Nanobody Substitutions on a Bacterial Phosphotransferase Enzyme IIB Component

The target is the lichenan-specific phosphotransferase enzyme IIB component from Bacillota: MGKRRIMLACVAGMSTSLLVSKMQKAAQEKNMDIEIFAVPAPEAMEEIKKELVDAVLLGPQVRFMEPDFKQQLEPQGIVVGVIPMLDYGMMNGSKVLEFAVNLLEK
The binder is a nanobody, numbered sequentially along its chain, and the first template is: EVQLQESGGGLVQAGGSLRLSCAASGSLANVLLAGWYRQAPGKQREVVAVIDSDDRTEYVDSVKGRFTISRDNAKNTVYLQMNSLKPEDTAVYYCNVHYLGGGAYEEWGKGTLVTVSS

Modelled complex:
């Protein structure tokens, strides 16, 4: 099982950066070999063309992008999901990480 | 670029009501998510309520049924109606927006103090 790569496609700012940091901490505490990073949602498709990912988590603010992301990415084996609004607002890195792992295990 | 200014805070007795306003310097038409957060002395900032571009709302359990988030794009304003206030609601309240412009951005207000006395 190779290293998993999880991209958050959100807005640029303190909330997203803190959420990523908390997810990384949760993964480290669980000894998971997972790369977690964020890009601004408008840049996500171009970044995926440069280097593939295993999962894309859309921020709740860009939920409207989900149908297009799924149509383009799921045929390539990339799972797509939308982060629940309150988990994003709470910066609950452990719950968002669990959300991502559950998507990958389907 | 959007700048945010909160108003409507103040001192109120328990059981009372306040309406917070968050005025944006630019159009809210491109705001994808707005929210109210609060920070009590000695505590970390916590989410209170969020509203998305489809007007879907979510609230933290401690304020459900008492607080209502709303927005008025014509006035470029996000609101928090706070009813049945309790001393534990005392905090500095911040508004937050996420929007698209030339990229994807997040902005915070400077905060407004709400003090609820027993």

Everything here is computed, not measured: the structures are modelled, and each variant is judged by how a structure prediction model scores its interface, with no laboratory assay behind the verdict.

1. What happens when lysine takes the place of Tyr105, in the binder's CDR3? The score hardly moves, and the template stays as it was. Tyr105 only grazes the target's Val11 and Ala12, and Lys105 does the same. Nearby, the binder's Ala104 loses its contact with the target's Pro42, at no visible cost. A side chain this marginal probably has little say, even when it gains a positive charge.

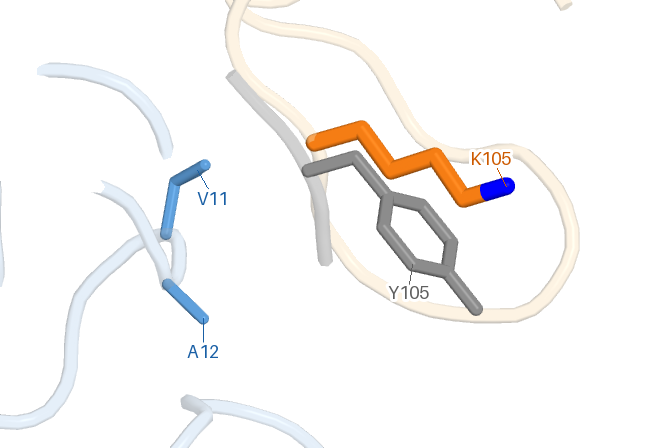
Lysine in place of Tyr105, with the old side chain in gray, the new one in orange and the target's Val11 and Ala12 in blue. In every panel, a dashed line is a polar contact in that particular model; the description keeps to bonds found in a majority of the models.

2. Suppose two substitutions arrive together: proline in place of Asp52, in CDR2, and histidine in place of Tyr105. Does the pair matter? Computed binding is about level with the template, which is kept. Asp52 forms a salt bridge with the target's Arg63 and also rests against Met85; Pro52 keeps only the Met85 contact. His105 grazes Val11 and Ala12 just as tyrosine does. The salt bridge may therefore be worth little here, though a paired test cannot settle that.

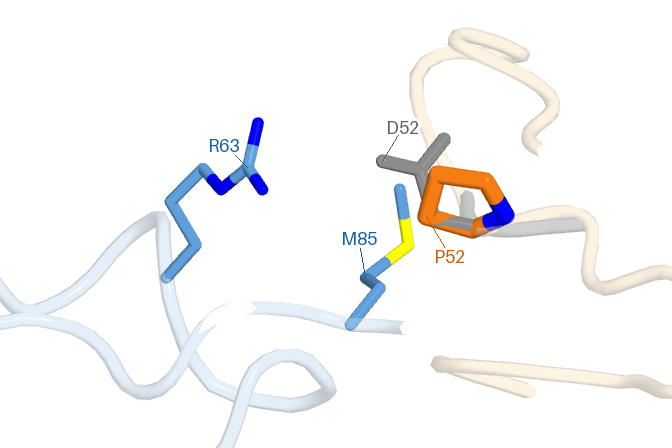
Proline in place of Asp52, drawn with the target's Arg63 and Met85.

3. Now try valine in place of Arg56, in CDR2, along with phenylalanine in place of Ala104, in CDR3. Which way does the score go? Down: the modelled interaction gets weaker, and the template is unchanged. Arg56 sits near the target's Arg63, so valine removes a clash of like charges, yet it merely brushes Met85. Phe104 still touches Val11 and Pro42 but loses a backbone hydrogen bond with Ala12, while the binder's His98 loses its contact with Val11 and its hydrogen bond to Gln61. The larger ring may be disturbing its surroundings, but the two substitutions are not separated here.

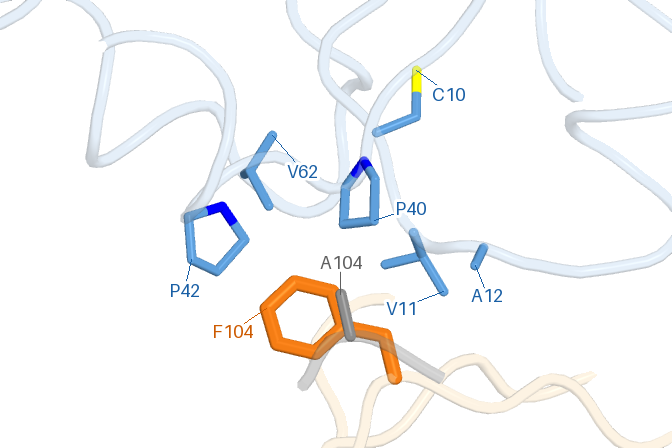
Phenylalanine in place of Ala104, drawn with the target's Cys10, Val11, Ala12, Pro40, Pro42 and Val62.

4. What if Asp52 becomes isoleucine, with nothing else altered? This variant is far superior by the score, and isoleucine at 52 is carried forward in a new template. The salt bridge to Arg63 is gone; in its place Ile52 lies against both Met85 and Leu86 of the target. The binder also shifts, and its Tyr37 side chain now hydrogen-bonds to the backbone of Gly89. A likely reason is that a greasy side chain suits these two greasy neighbours better than a charged one.

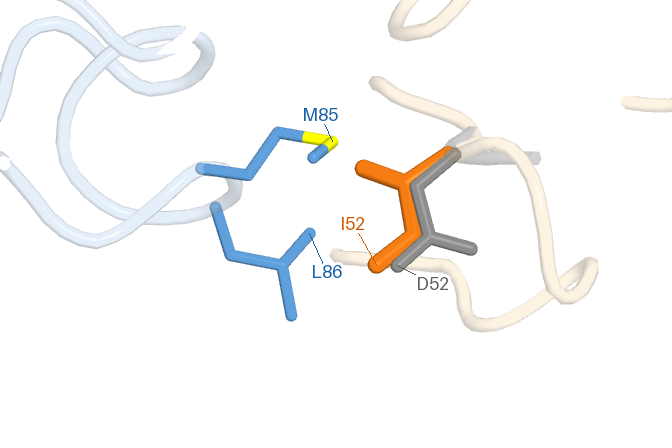
Isoleucine in place of Asp52, with the old binder laid onto the new pose, beside the target's Met85 and Leu86.

5. Two CDR3 substitutions come next: valine in place of Tyr99 and tyrosine in place of Ala104. Can a new aromatic contact help? The pair is predicted to diminish binding, so the template stands. Tyr99 had only a slight touch on the target's Gln61, and Val99 has no lasting contact. Ala104, which makes no steady contact in this template, gives way to a tyrosine that lies against Phe64. That added contact evidently does not pay for whatever is lost, and the pair leaves open which substitution does the harm.

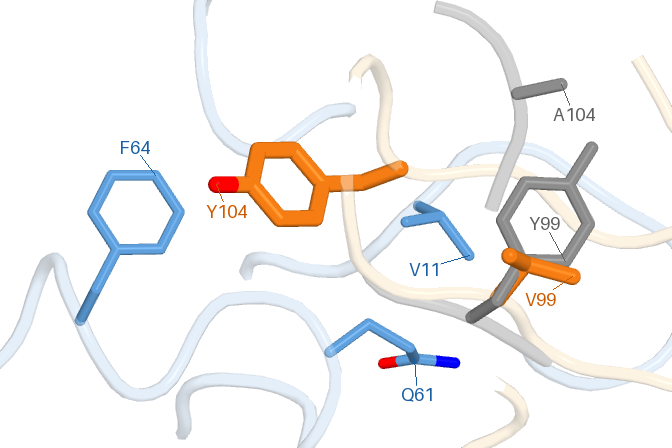
Valine in place of Tyr99 and tyrosine in place of Ala104, with the old binder laid onto the new pose and the target's Val11, Gln61 and Phe64 shown.

6. Would an aromatic ring do better than an aliphatic chain at position 32, in CDR1? With phenylalanine in place of Leu32, the score stays essentially flat and the template is retained. Leucine rests on the target's Pro60, Gln61 and Met85, and phenylalanine rests on the same three. Both are large and hydrophobic, which probably makes them interchangeable here.

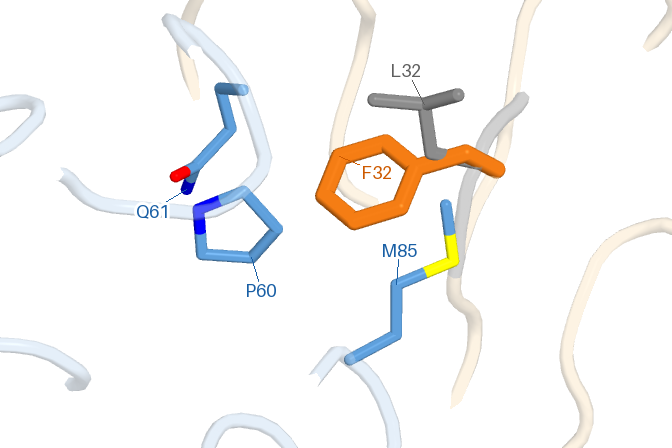
Phenylalanine in place of Leu32, drawn with the target's Pro60, Gln61 and Met85.

7. What does tyrosine in place of Ala104 do when it is the only substitution? Computed binding goes down, and the template does not change. So this substitution is enough by itself to cost something. Tyr104 gains no more than a faint touch on the target's Ala12, and the contacts show little else. Its bulk, set against alanine's small methyl group, is the plainest suspect.

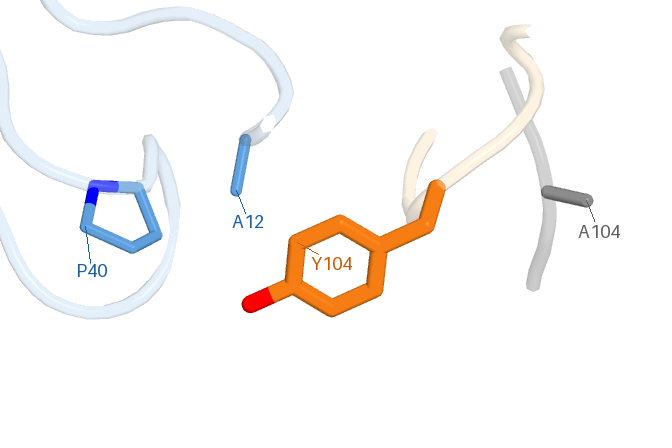
Tyrosine in place of Ala104, drawn with the target's Ala12 and Pro40.

8. Phenylalanine in place of Leu32 returns, now joined by threonine in place of Tyr105. Does the company change the result? The variant comes out even with the template, which is kept. Phe32 again covers Pro60, Gln61 and Met85. Thr105 gives up the slight touch on Val11, and the binder's Leu100 loses its contact with Gln61. Neither loss registers in the score, which fits the idea that position 105 lies at the margin.

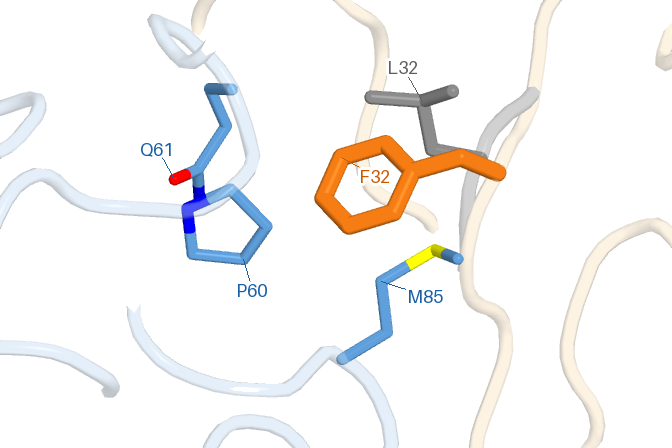
Phenylalanine in place of Leu32, seen in the variant that also carries threonine at 105, with the target's Pro60, Gln61 and Met85.

9. Val50, in CDR2, lies against the target's Gly89 and Met90. Is there room for tyrosine? The modelled interaction gets weaker, and valine stays in the template. Tyr50 touches Met85 and Gly89 instead, and the whole binder shifts. Leu32 loses Met85, Leu33 trades Gly89 for Gln61, Tyr37 loses Met91, and Arg56 again sits near the like-charged Arg63. Tyrosine is probably too large to fit without moving its neighbours.

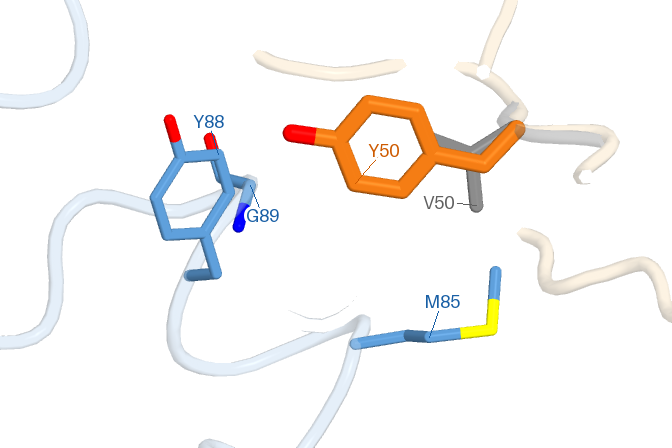
Tyrosine in place of Val50, with the old binder laid onto the new pose, beside the target's Met85, Tyr88 and Gly89.

10. How much rides on the charge of Glu106, in CDR3, if glutamine of nearly the same size replaces it? Glutamine is inferior by the score, and Glu106 remains. Glutamate hydrogen-bonds to the target's Ser15, including its backbone; Gln106 keeps no steady contact, and the binder settles in a different pose. The negative charge probably strengthens those hydrogen bonds, though a changed pose blurs the comparison.

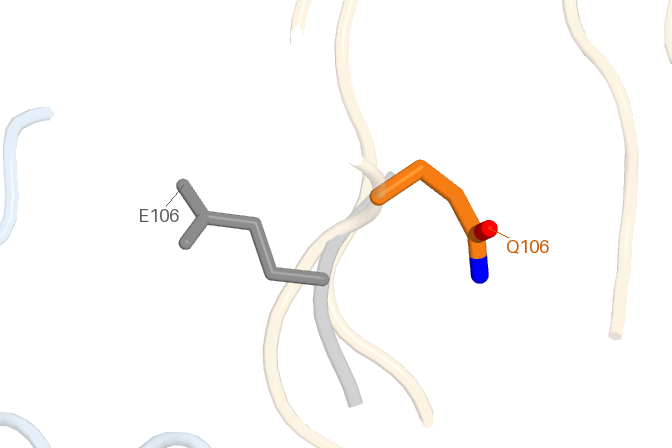
Glutamine in place of Glu106, with the old binder laid onto the new pose and no target residue close enough to be drawn.

11. Can valine stand in for Ile52 while tryptophan stands in for Tyr105? By the score nothing much changes, and the template is kept. Val52 still meets Met85 and Leu86, and Trp105 grazes Val11 as tyrosine did. Arg56 gains a contact with Leu86, without visible benefit. Valine is slightly smaller than isoleucine but just as hydrophobic, which may be why it passes.

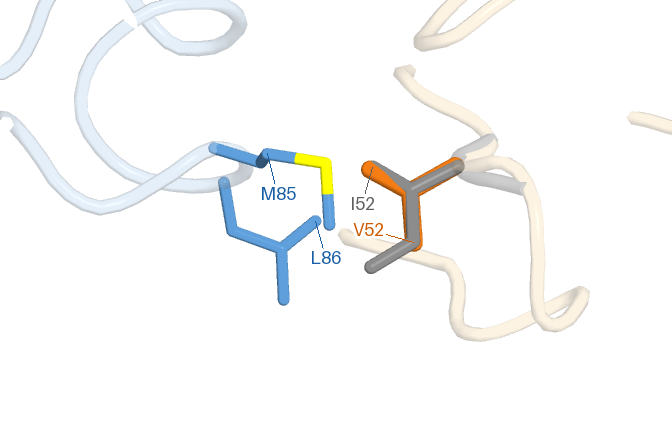
Valine in place of Ile52, seen in the variant that also carries tryptophan at 105, with the target's Met85 and Leu86.

12. If glutamine cannot replace Glu106, could a hydrophobic side chain? With methionine there, the variant is predicted to bind less well, and the template is untouched. Met106 loses the hydrogen bonds to Ser15 and only skims the target's Met91, again in a different pose. Methionine has neither the charge nor the polarity to replace what glutamate offers Ser15.

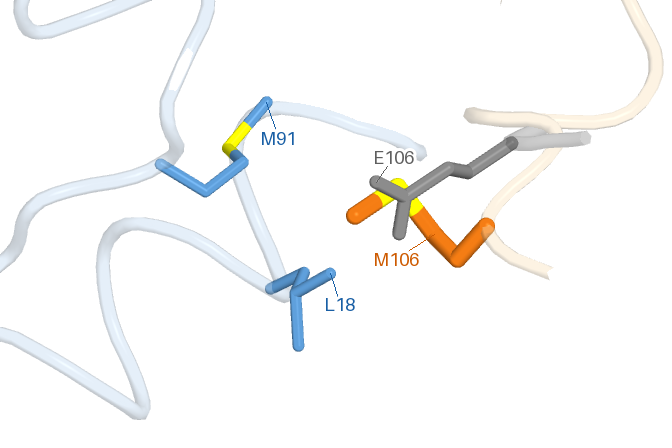
Methionine in place of Glu106, with the old binder laid onto the new pose, beside the target's Leu18 and Met91.

13. What follows if aspartate returns in place of Ile52, while glycine replaces Leu100, in CDR3? The score falls a long way, and neither substitution is kept. Asp52 recovers its salt bridge with Arg63 but loses Leu86, and the binder shifts. Gly100 has no side chain to meet Gln61, which leucine did. The drop agrees with the earlier gain from isoleucine at 52, yet glycine may share the blame.

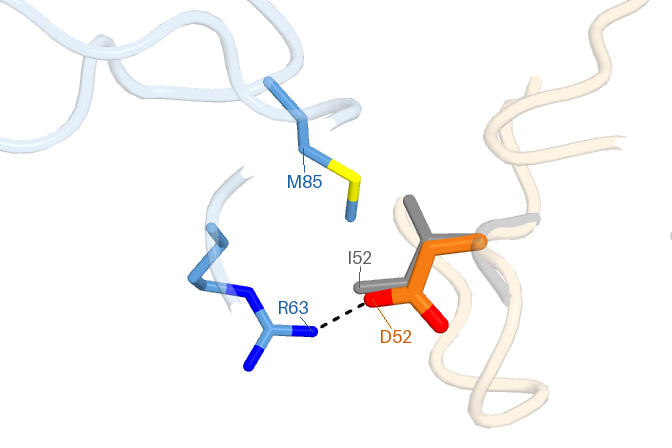
Aspartate in place of Ile52, with the old binder laid onto the new pose, beside the target's Arg63 and Met85.

14. Glycine in place of Leu32 strips away a side chain that touches three target residues; glutamine in place of Leu100 swaps a greasy one for a polar one. What is the net effect? Computed binding goes up, and both substitutions enter the new template. Gly32 keeps only a trace of contact with Met85, but the neighbouring Leu33 now rests on that methionine. Gln100 still meets Gln61, a polar partner that may suit it. The contacts do not fully explain the gain, and the credit belongs to the pair.

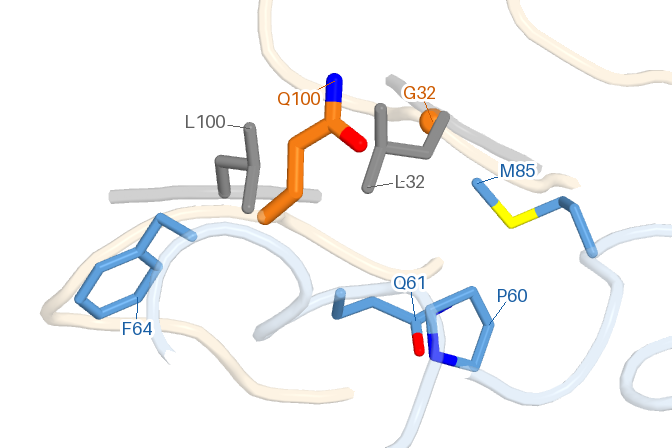
Glycine in place of Leu32 and glutamine in place of Leu100, drawn with the target's Pro60, Gln61, Phe64 and Met85.

15. Does position 101, in CDR3, tolerate even a small side chain? Serine in place of Gly101 weakens the modelled interaction, so glycine stays. Gly101 shares a backbone-to-backbone hydrogen bond with the target's Gln61. With serine that bond disappears, leaving a light touch, and Gln100 loses its own contact with Gln61. The extra size is probably unwelcome so close to the target.

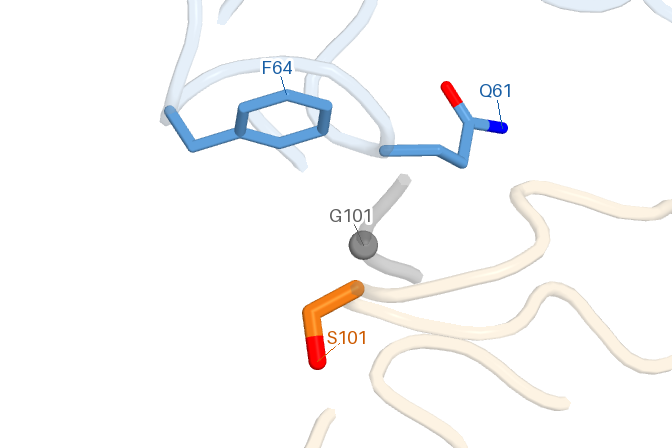
Serine in place of Gly101, drawn with the target's Gln61 and Phe64.

16. Valine in place of Ile52 is tried once more, this time with proline in place of Tyr105. Is position 105 still forgiving? The variant is far inferior by the score, and the template stands. Val52 keeps Met85 and Leu86, while Pro105 has no steady contact. Elsewhere His98 loses a hydrogen bond to Ser15, Gln100 loses Gln61, and Trp108 loses Met14. Since valine passed in an earlier pairing, proline is the likelier culprit, but that pairing used an older template and proves nothing.

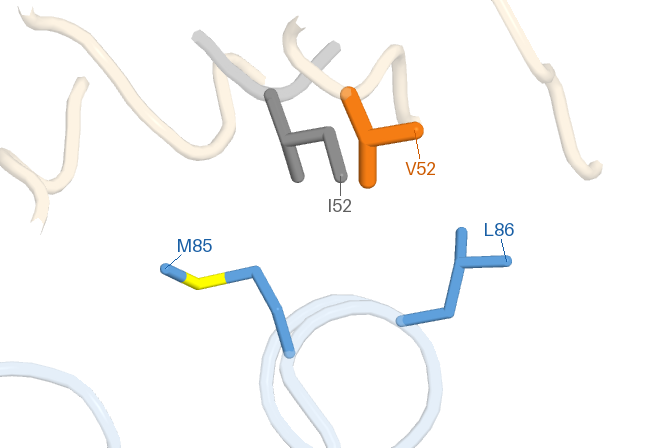
Valine in place of Ile52, seen in the variant that also carries proline at 105, with the target's Met85 and Leu86.

The best design overall is the template that carries isoleucine at 52, glycine at 32 and glutamine at 100, and its computed score is far above that of the starting nanobody: EVQLQESGGGLVQAGGSLRLSCAASGSLANVGLAGWYRQAPGKQREVVAVIISDDRTEYVDSVKGRFTISRDNAKNTVYLQMNSLKPEDTAVYYCNVHYQGGGAYEEWGKGTLVTVSS

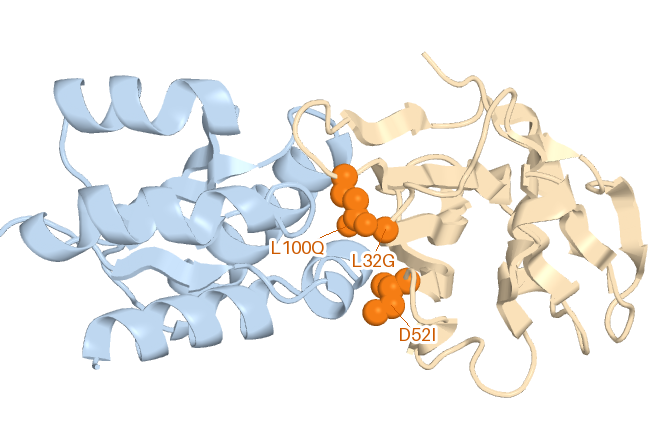
The whole final complex, with the target in pale blue, the binder in pale orange and the side chains that differ from the start as orange spheres.

What, then, does this target want from a binder? The predictions favor a hydrophobic side chain at 52, facing Met85 and Leu86. Isoleucine has the clearest support, valine looks acceptable in one pairing, and aspartate does poorly despite its salt bridge with Arg63. Val50, against Gly89 and Met90, is best left modest in size, since tyrosine there lowers the score.

At 106 the predictions favor glutamate, whose side chain hydrogen-bonds to Ser15 and to the backbone of Met14; neither glutamine nor methionine replaces it. Position 104 should stay small, because tyrosine alone is costly and phenylalanine appears in a losing pair. Position 101 should stay glycine, keeping its backbone bond to Gln61.

Other lessons are looser. Glycine at 32 and glutamine at 100 help as a pair, with their shares unknown. Position 105 accepts lysine alone, and histidine, threonine or tryptophan in company, but proline there calls for caution. Leu33, Tyr37, Val47, His98 and Trp108 also touch the target in the final model; none was varied, so keeping them is prudent rather than proven.